Scientist: The target is a DUF7673 domain-containing protein from Paraburkholderia, possibly just one domain of it: MSTHDPFAAFMNKVLRGYPHNQSLIDEGRVALRRLYEFALGDTGESCVIAMVLLGLYDATRFPLPVQELRMLDRTLIDDVLRVLRMDLLAGSANIHHYFWGGEKIFEHLAKFWDFGE
The starting binder is a 123-residue nanobody: QVKLEESGGGSVQAGGSLRLSCAASGHLPNVVRMGWFRQVPGKEREGVARISWNSGVTWYADSVRDRFTISQDNAKNTVYLQMNSLKLEDTAIYYCTLSKLYRGGGVEVTKVWGQGTQVTVSS

Structure prediction before any mutation:
């Protein structure tokens, strides 16, 4: 693989781009906290946000029908996109590792909505 | 139709305690949560405490955490709010709520409200 390959150069920049990756992580962590707090609400949108977070945490147990995201208002969908950019583009860890005690926090959310197998 | 029967409100001096009760009856399938909201006249209702119907997992507003405790008696379909260390700012109308979750063609949470009970905290 040559260093002149523009695709390889792009991927290296994404994987090794400290300022860009760190910005995605910083924005994503703040958005994730806002979304988690919102998911402990009592509305249909709160339930959908819970499904998004749990789907990123454990998709086998908590599948997310992507079309449900259409019901979210703009502010919520912007935060979902920030979390997705962090998780998919910058993160090297599962989403629950961005919280102290992370597995417990996501299992609490699942129980809060009575989600389970 | 769901019916909510609230009790336990009243007047108390600051630092005192009250216990609210709410019994649910009627058509109870799809219930996901019960809880309490409160409203100071002229302000929006705010969530106080919630308890998940089946798992019993709780949620509390920051303003009441460590002072209020929500609990349930599954045999009686009743939830309780134990309010300790009451402050003047806890004075409000407290509403019992019951939430149902429907999934199909979308996600909908609907809420049933009690009639409200006055809690008054005096110095």
């Amino acid at each position: 693989m040559s260093t002149h390959d523009p695709f390889a150069a792009f991927m290296n920049k994404v994987l090794r781009g400290y300022p860009h990756n760190q910005s995605l992580i910083d924005e994503g962590r703040v958005a994730l906290r806002r979304l988690y707090e919102f998911a402990l609400g009592d509305t249909g949108e709160s339930c959908v946000i819970a499904m998004v977070l749990l789907g990123l945490y454990d998709a086998t147990r908590f599948p997310l029908p992507v079309q449900e995201l259409r019901m979210l208002d703009r502010t919520l969908i912007d935060d979902v996109l920030r979390v997705l950019r962090m998780d998919l583009l910058a993160g090297s860890a599962n989403i629950h590792h961005y919280f102290w005690g992370g597995e417990k926090i996501f299992e609490h959310l699942a129980k809060f909505w009575d989600f389970g197998e | 139709q769901v019916k909510l029967e609230e009790s336990g409100g009243g007047s108390v001096q600051a630092g005192g305690s009250l216990r609210l009760s709410c019994a649910a009856s009627g058509h109870l399938p799809n219930v996901v949560r019960m809880g309490w909201f409160r409203q100071v006249p002229g302000k929006e209702r705010e969530g106080v405490a919630r308890i998940s119907w089946n798992s019993g997992v709780t949620w509390y507003a920051d303003s009441v955490r460590d002072r209020f405790t929500i609990s349930q008696d599954n045999a009686k379909n009743t939830v309780y709010l134990q309010m300790n260390s009451l402050k003047l700012e806890d004075t409000a109308i407290y509403y019992c709520t019951l939430s149902k979750l429907y999934r199909g063609g979308g996600v909908e949470v609907t809420k049933v409200w009690g009639q409200g009970t006055q809690v008054t905290v005096s110095s």
Which part of the target does it cover?

Colleague: A mostly oily site with acidic spots. Helices supply Leu40, Gly44, Cys47, Val48, Met51, Glu68, Met71, His108, Lys111, Phe112 and Trp113; loops add Gly41, Asp42, Thr43, Asp114 and Phe115. The nanobody's CDR1 and CDR2 lie mainly over Leu40 to Asp42 and His108 to Asp114, and CDR3 mainly over Asp42 to Met51. Residues are numbered straight along each chain, not by an antibody scheme. Nobody has measured binding here: structures and outcomes alike come from a prediction model.

Scientist: The first step is R33S in CDR1. What does Arg33 do?

Colleague: It forms a salt bridge with the target's Asp42, hydrogen-bonds to the backbone of Phe112, and lies against Phe112 and Trp113. The substitution is predicted to be strongly deleterious, and the starting design remains the best so far. The model can no longer place the binder with confidence, so there are no new contacts to read. Serine is short and uncharged, so the lost salt bridge is a likely reason.

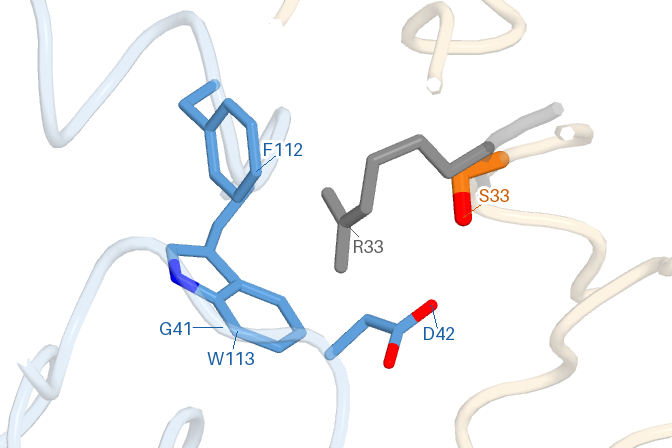
R33S, with the old side chain in gray, the new one in orange and the target's Gly41, Asp42, Phe112 and Trp113 in blue. These views use one predicted model apiece and draw its polar contacts as dashes; some don't hold up in repeat predictions, and the text doesn't count them.

Scientist: Next come two CDR3 substitutions together, L101Y/G106T.

Colleague: Leu101 rests on the target's Cys47, while Gly106 makes only marginal contact with Glu68. The pair scores far below the best design so far, which stays in place. Again the predicted pose falls apart. The contacts don't say which substitution is to blame.

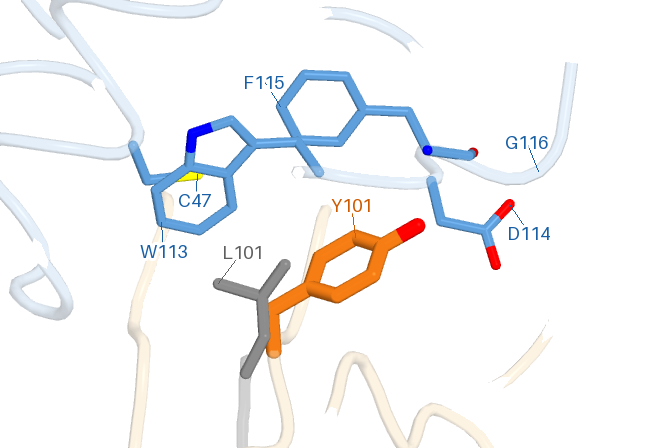
L101Y beside the target's Cys47, Trp113, Asp114, Phe115 and Gly116.

Scientist: And R50T/S55N, both in CDR2?

Colleague: Arg50 hydrogen-bonds to the backbone of the target's Leu40 and covers Gly41 and Asp42. Ser55 touches Lys111 and hydrogen-bonds to its backbone and to Asp114. With both changed, predicted affinity decreases sharply, and the pair is dropped. No reliable arrangement survives. Threonine is much shorter than arginine and may not reach Leu40, but the two effects can't be separated.

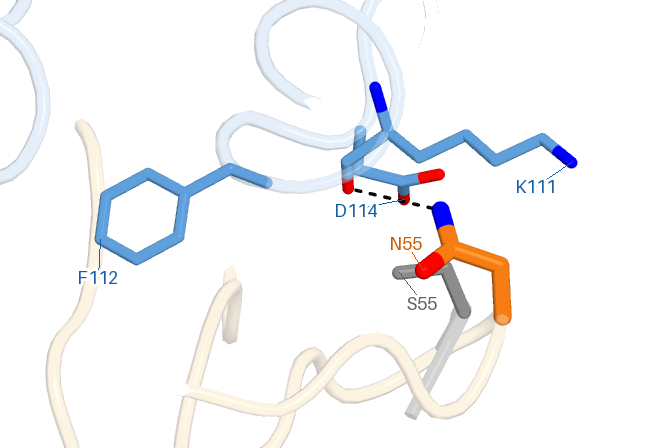
S55N beside the target's Lys111, Phe112 and Asp114.

Scientist: L101Y returns in the next step, now as L101Y/R103V. What is at stake?

Colleague: Leu101's contact with Cys47 again, plus Arg103's contact with the target's Met51. The double substitution is computed to be very unfavorable, so the starting design still leads. The interface is not confidently predicted. Tyr101 has now failed with two different partners, which makes it a suspect, but it has never been tested alone.

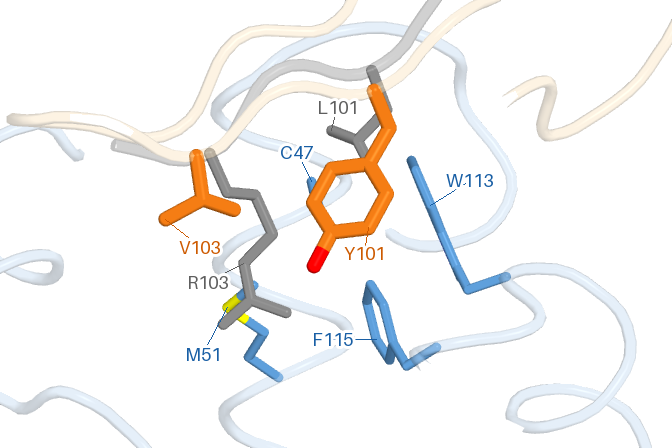
L101Y and R103V beside the target's Cys47, Met51, Trp113 and Phe115.

Scientist: Then V57S, a single substitution in CDR2.

Colleague: Val57 sits against the target's His108, Lys111 and Phe112. Changing it is expected to give a much weaker binder, and it isn't kept. The model loses its grip on where the nanobody docks. Serine is smaller and more polar, so it probably covers that patch, Phe112 especially, less well.

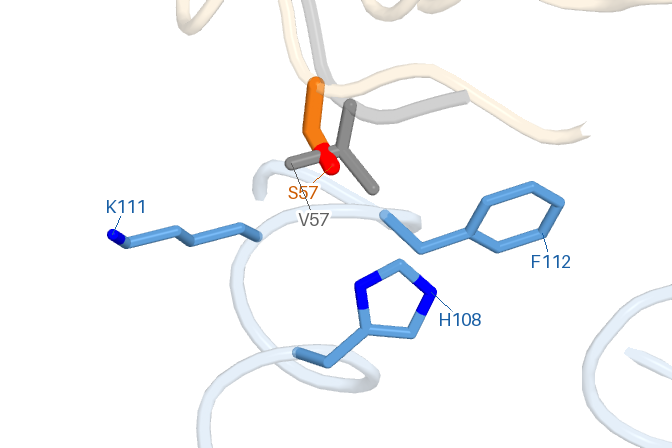
V57S beside the target's His108, Lys111 and Phe112.

Scientist: What about V32I, in CDR1?

Colleague: Val32 lies against the target's Trp113. The new version scores above the starting design and becomes the best design so far. Ile32 keeps the Trp113 contact, although the backbone hydrogen bonds from the binder's Asn54 and Ser55 to Asp114 disappear. Isoleucine's slightly larger oily side chain may simply suit the tryptophan better.

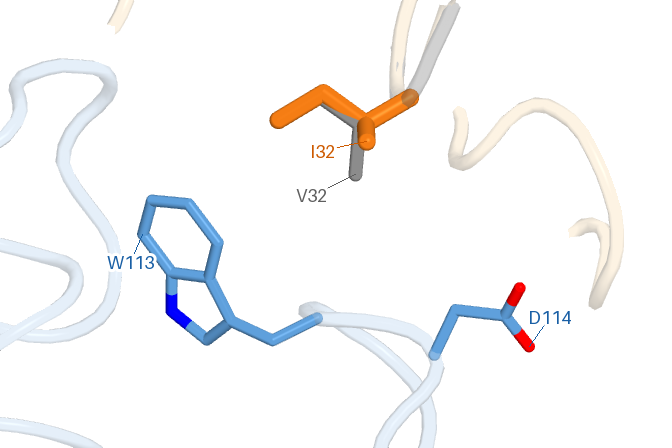
V32I beside the target's Trp113 and Asp114.

Scientist: With Ile32 in place, the next step is S99M in CDR3.

Colleague: Ser99 hydrogen-bonds to the target's Asp42. The substitution is predicted to be deleterious, though the pose holds, and the Ile32 design stays ahead. Met99 leans on Asp42 without that hydrogen bond, and the binder's Lys111 loses its bond to Asp42's backbone. Yet Asn54 and Ser55 regain hydrogen bonds to Asp114. With losses and gains on both sides, the contacts don't settle the cause.

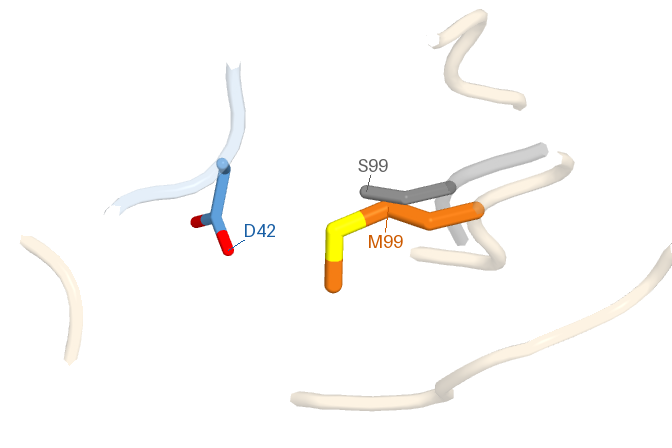
S99M beside the target's Asp42.

Scientist: Same position, another residue: R50Q/S99R.

Colleague: Arg50 still hydrogen-bonds to Leu40's backbone and touches Gly41, and Ser99 still bonds to Asp42. Predicted affinity falls a long way, so nothing is carried forward. There is no dependable pose to inspect. Glutamine is shorter than arginine, so the reach to Leu40 may suffer, but Arg99 could equally be responsible.

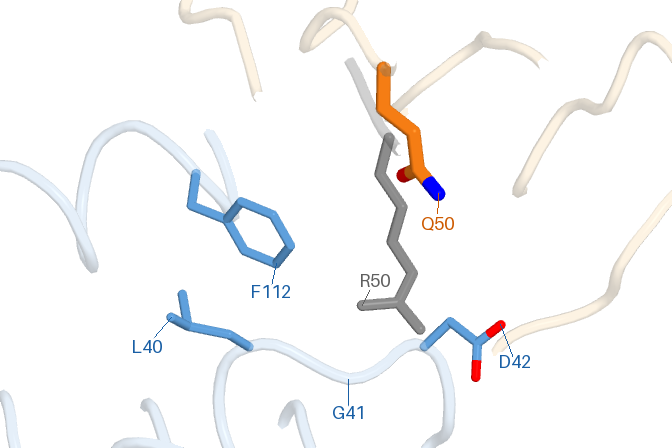
R50Q beside the target's Leu40, Gly41, Asp42 and Phe112.

Scientist: Now W59L/S99L, one substitution in CDR2 and one in CDR3.

Colleague: Trp59 rests on the target's Leu40, and Ser99 makes its hydrogen bond to Asp42. Together the leucines are expected to give a stronger binder, and this becomes the best design so far. Leu59 touches both Leu40 and Phe112; Leu99 touches Asp42 and Trp113. Arg50 also gains a salt bridge with Asp42, while Val109 lets go of Asp42 and Trp113. The added oily contacts may outweigh the lost hydrogen bonds, but credit can't be divided between the two.

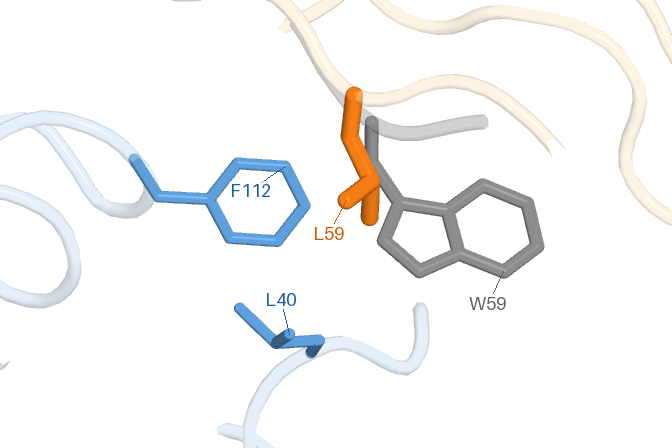
W59L beside the target's Leu40 and Phe112.

Scientist: From there, R33V/L59Y.

Colleague: Arg33 now hydrogen-bonds to the backbones of Gly41 and Phe112, besides its salt bridge with Asp42 and its contact with Phe112. Leu59 covers Leu40 and Phe112. The pair is computed to be highly unfavorable and is set aside. The docked arrangement is no longer convincing. Valine has no charge to offer Asp42, which fits the result at Ser33, though Tyr59 may contribute.

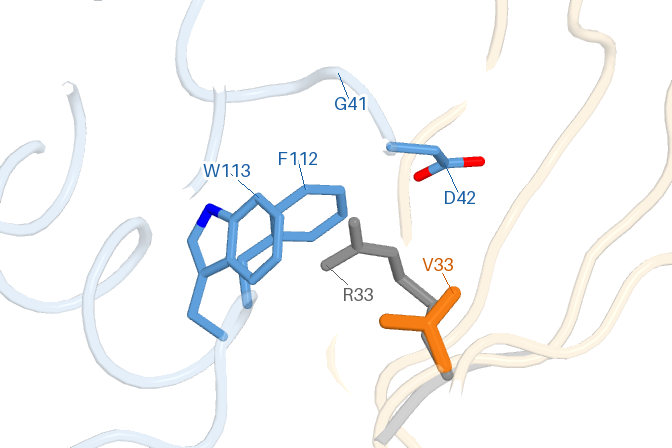
R33V, laid onto the earlier design's pose, beside the target's Gly41, Asp42, Phe112 and Trp113.

Scientist: I32N/V109G comes next.

Colleague: Ile32 touches the target's Trp113 and Asp114; Val109, in CDR3, touches Thr43 and Gly44. This version scores well below the best design so far, which is unchanged. The prediction gives no trustworthy interface. Both substitutions remove oily surface, a plausible common cause, but neither was tried alone.

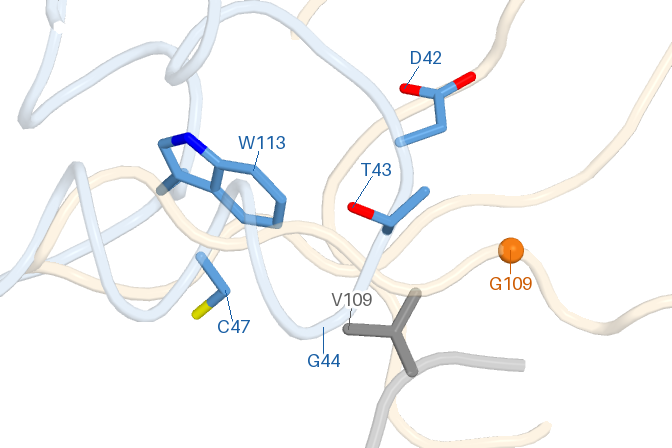
V109G, laid onto the earlier design's pose, beside the target's Asp42, Thr43, Gly44, Cys47 and Trp113.

Scientist: What if position 33 keeps its positive charge? The step is R33K/L59R.

Colleague: The same contacts are at stake: Arg33 with Asp42, Phe112 and the backbone of Gly41, and Leu59 with Leu40 and Phe112. The outcome is predicted to be severely deleterious, and the leucine pair design remains in front. The pose is lost here too. Lysine keeps the charge, so charge alone doesn't rescue this pair; Arg59, charged where an oily side chain sat, may be part of the trouble.

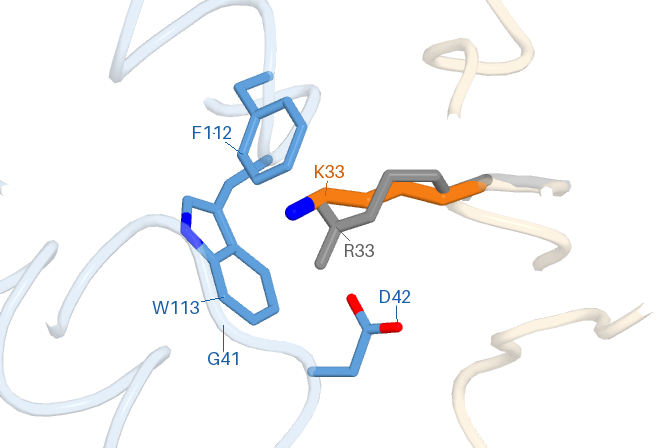
R33K, laid onto the earlier design's pose, beside the target's Gly41, Asp42, Phe112 and Trp113.

Scientist: Next, S55A/L101R.

Colleague: Ser55 touches the target's Lys111 and hydrogen-bonds to its backbone, and Leu101 rests on Cys47. Predicted affinity increases, and both substitutions are carried forward in a new best design so far. Ala55 keeps the Lys111 contact but not the hydrogen bond. Arg101 hydrogen-bonds to Trp113's backbone and touches Phe115. Elsewhere, Val107 picks up Glu68 and Ser52 loses its hydrogen bonds. Arg101's new contacts are the likelier source of the gain, though the pair was tested only together.

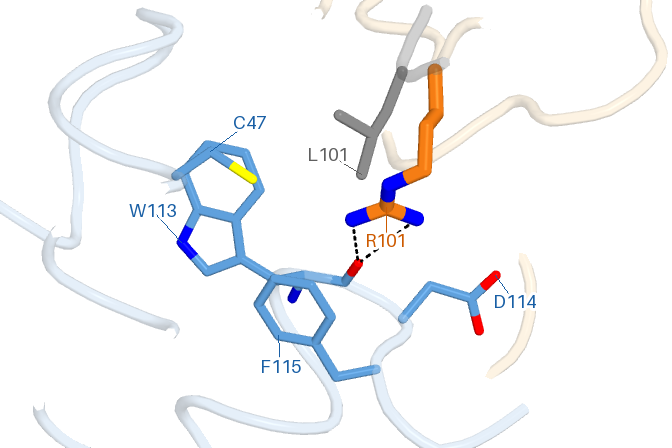
L101R beside the target's Cys47, Trp113, Asp114 and Phe115.

Scientist: And G104S/V107L, both in CDR3?

Colleague: Gly104 has no steady contact with the target, while Val107 covers Cys47, Val48, Met51 and Glu68. The pair is predicted to be neutral, so the best design so far is retained. Ser104 still touches nothing steadily. Leu107 keeps all four neighbors and adds Phe115, presumably because it is larger, but that brings no predicted benefit.

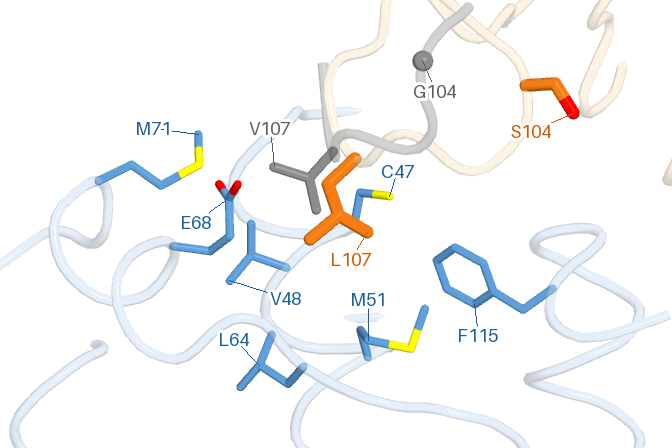
V107L and G104S beside the target's Cys47, Val48, Met51, Leu64, Glu68, Met71 and Phe115.

Scientist: Then I32F/K111V. That is the binder's Lys111, I take it.

Colleague: Yes, in CDR3, where it forms a salt bridge with the target's Asp42. Ile32 lies against Trp113. The double substitution is expected to bind far more weakly, and it is rejected. No confident interface remains. Valine can't form that salt bridge, a likely reason, but Phe32 could also be at fault.

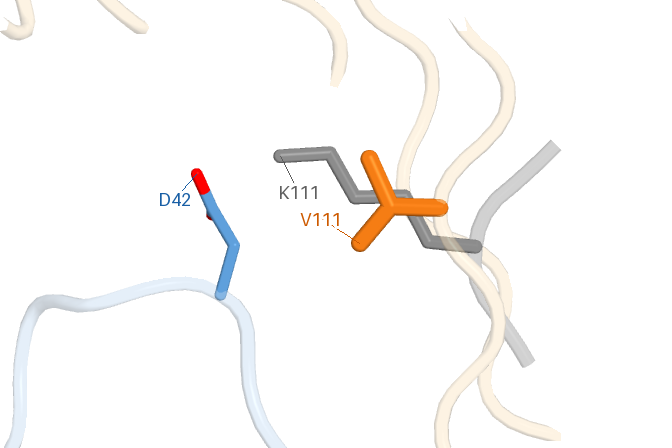
K111V beside the target's Asp42.

Scientist: What about L59W/R101L, which puts back the starting residues at both positions?

Colleague: Leu59 covers Leu40 and Phe112, and Arg101 holds Trp113's backbone and touches Phe115. Reverting both is computed to be unfavorable, though the pose survives, and the design with Leu59 and Arg101 stays best. Trp59 touches the same two residues as Leu59. Leu101 returns to Cys47, and Val107 loses Glu68. The missing hydrogen bond to Trp113 is a reasonable explanation, but an unproven one.

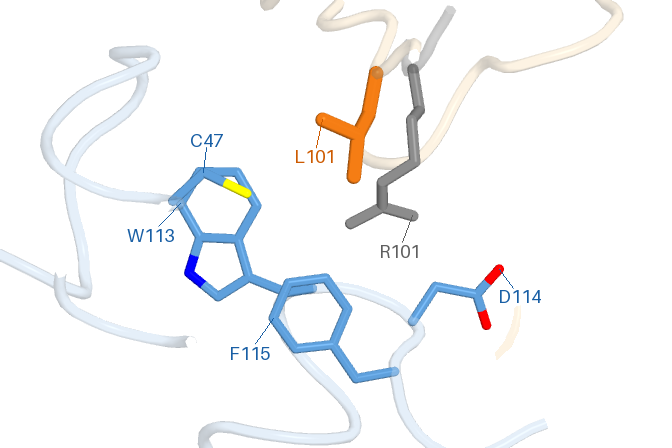
R101L beside the target's Cys47, Trp113, Asp114 and Phe115.

Scientist: So which design comes out on top overall?

Colleague: The one from the S55A/L101R step, which carries V32I, S55A, W59L, S99L and L101R. Its predicted affinity is far higher than the starting design's, and its interface is confidently modelled: QVKLEESGGGSVQAGGSLRLSCAASGHLPNVIRMGWFRQVPGKEREGVARISWNAGVTLYADSVRDRFTISQDNAKNTVYLQMNSLKLEDTAIYYCTLLKRYRGGGVEVTKVWGQGTQVTVSS

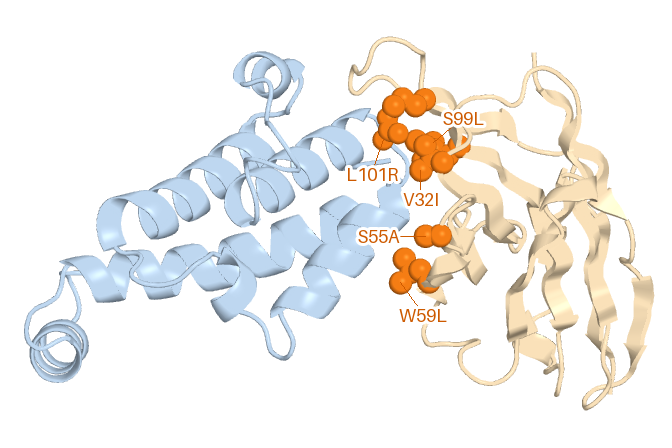
The whole final complex, with the target in pale blue, the binder in pale orange and the side chains that differ from the start as orange spheres.

Scientist: What does this target want from a binder, then?

Colleague: The predictions favor positive charge around the target's Asp42. Arginine at 33 is the clearest case: serine alone ruins the prediction, and valine and lysine fail in pairs. Arg50 and the binder's Lys111 also bridge to Asp42 in the final model and look worth keeping, though their replacements were tested only alongside others.

Scientist: And the oily surface?

Colleague: Keep Val57 against His108, Lys111 and Phe112, since serine fails there on its own. Favor isoleucine at 32, facing Trp113; asparagine and phenylalanine fail there, but only in pairs. Leucine at 59 and 99 is favored as a pair, over Leu40, Phe112 and Trp113, whereas methionine at 99 does worse than serine. Keep Val109 rather than glycine, with the same doubt about its partner. At 107, valine and leucine look interchangeable.

Scientist: That leaves 55 and 101.

Colleague: Small alanine at 55 is acceptable alongside arginine at 101, which reaches Trp113's backbone and Phe115. Avoid tyrosine at 101, with some caution, as it was never isolated. Above all, avoid stripping the charge from position 33 or putting a small polar residue at 57.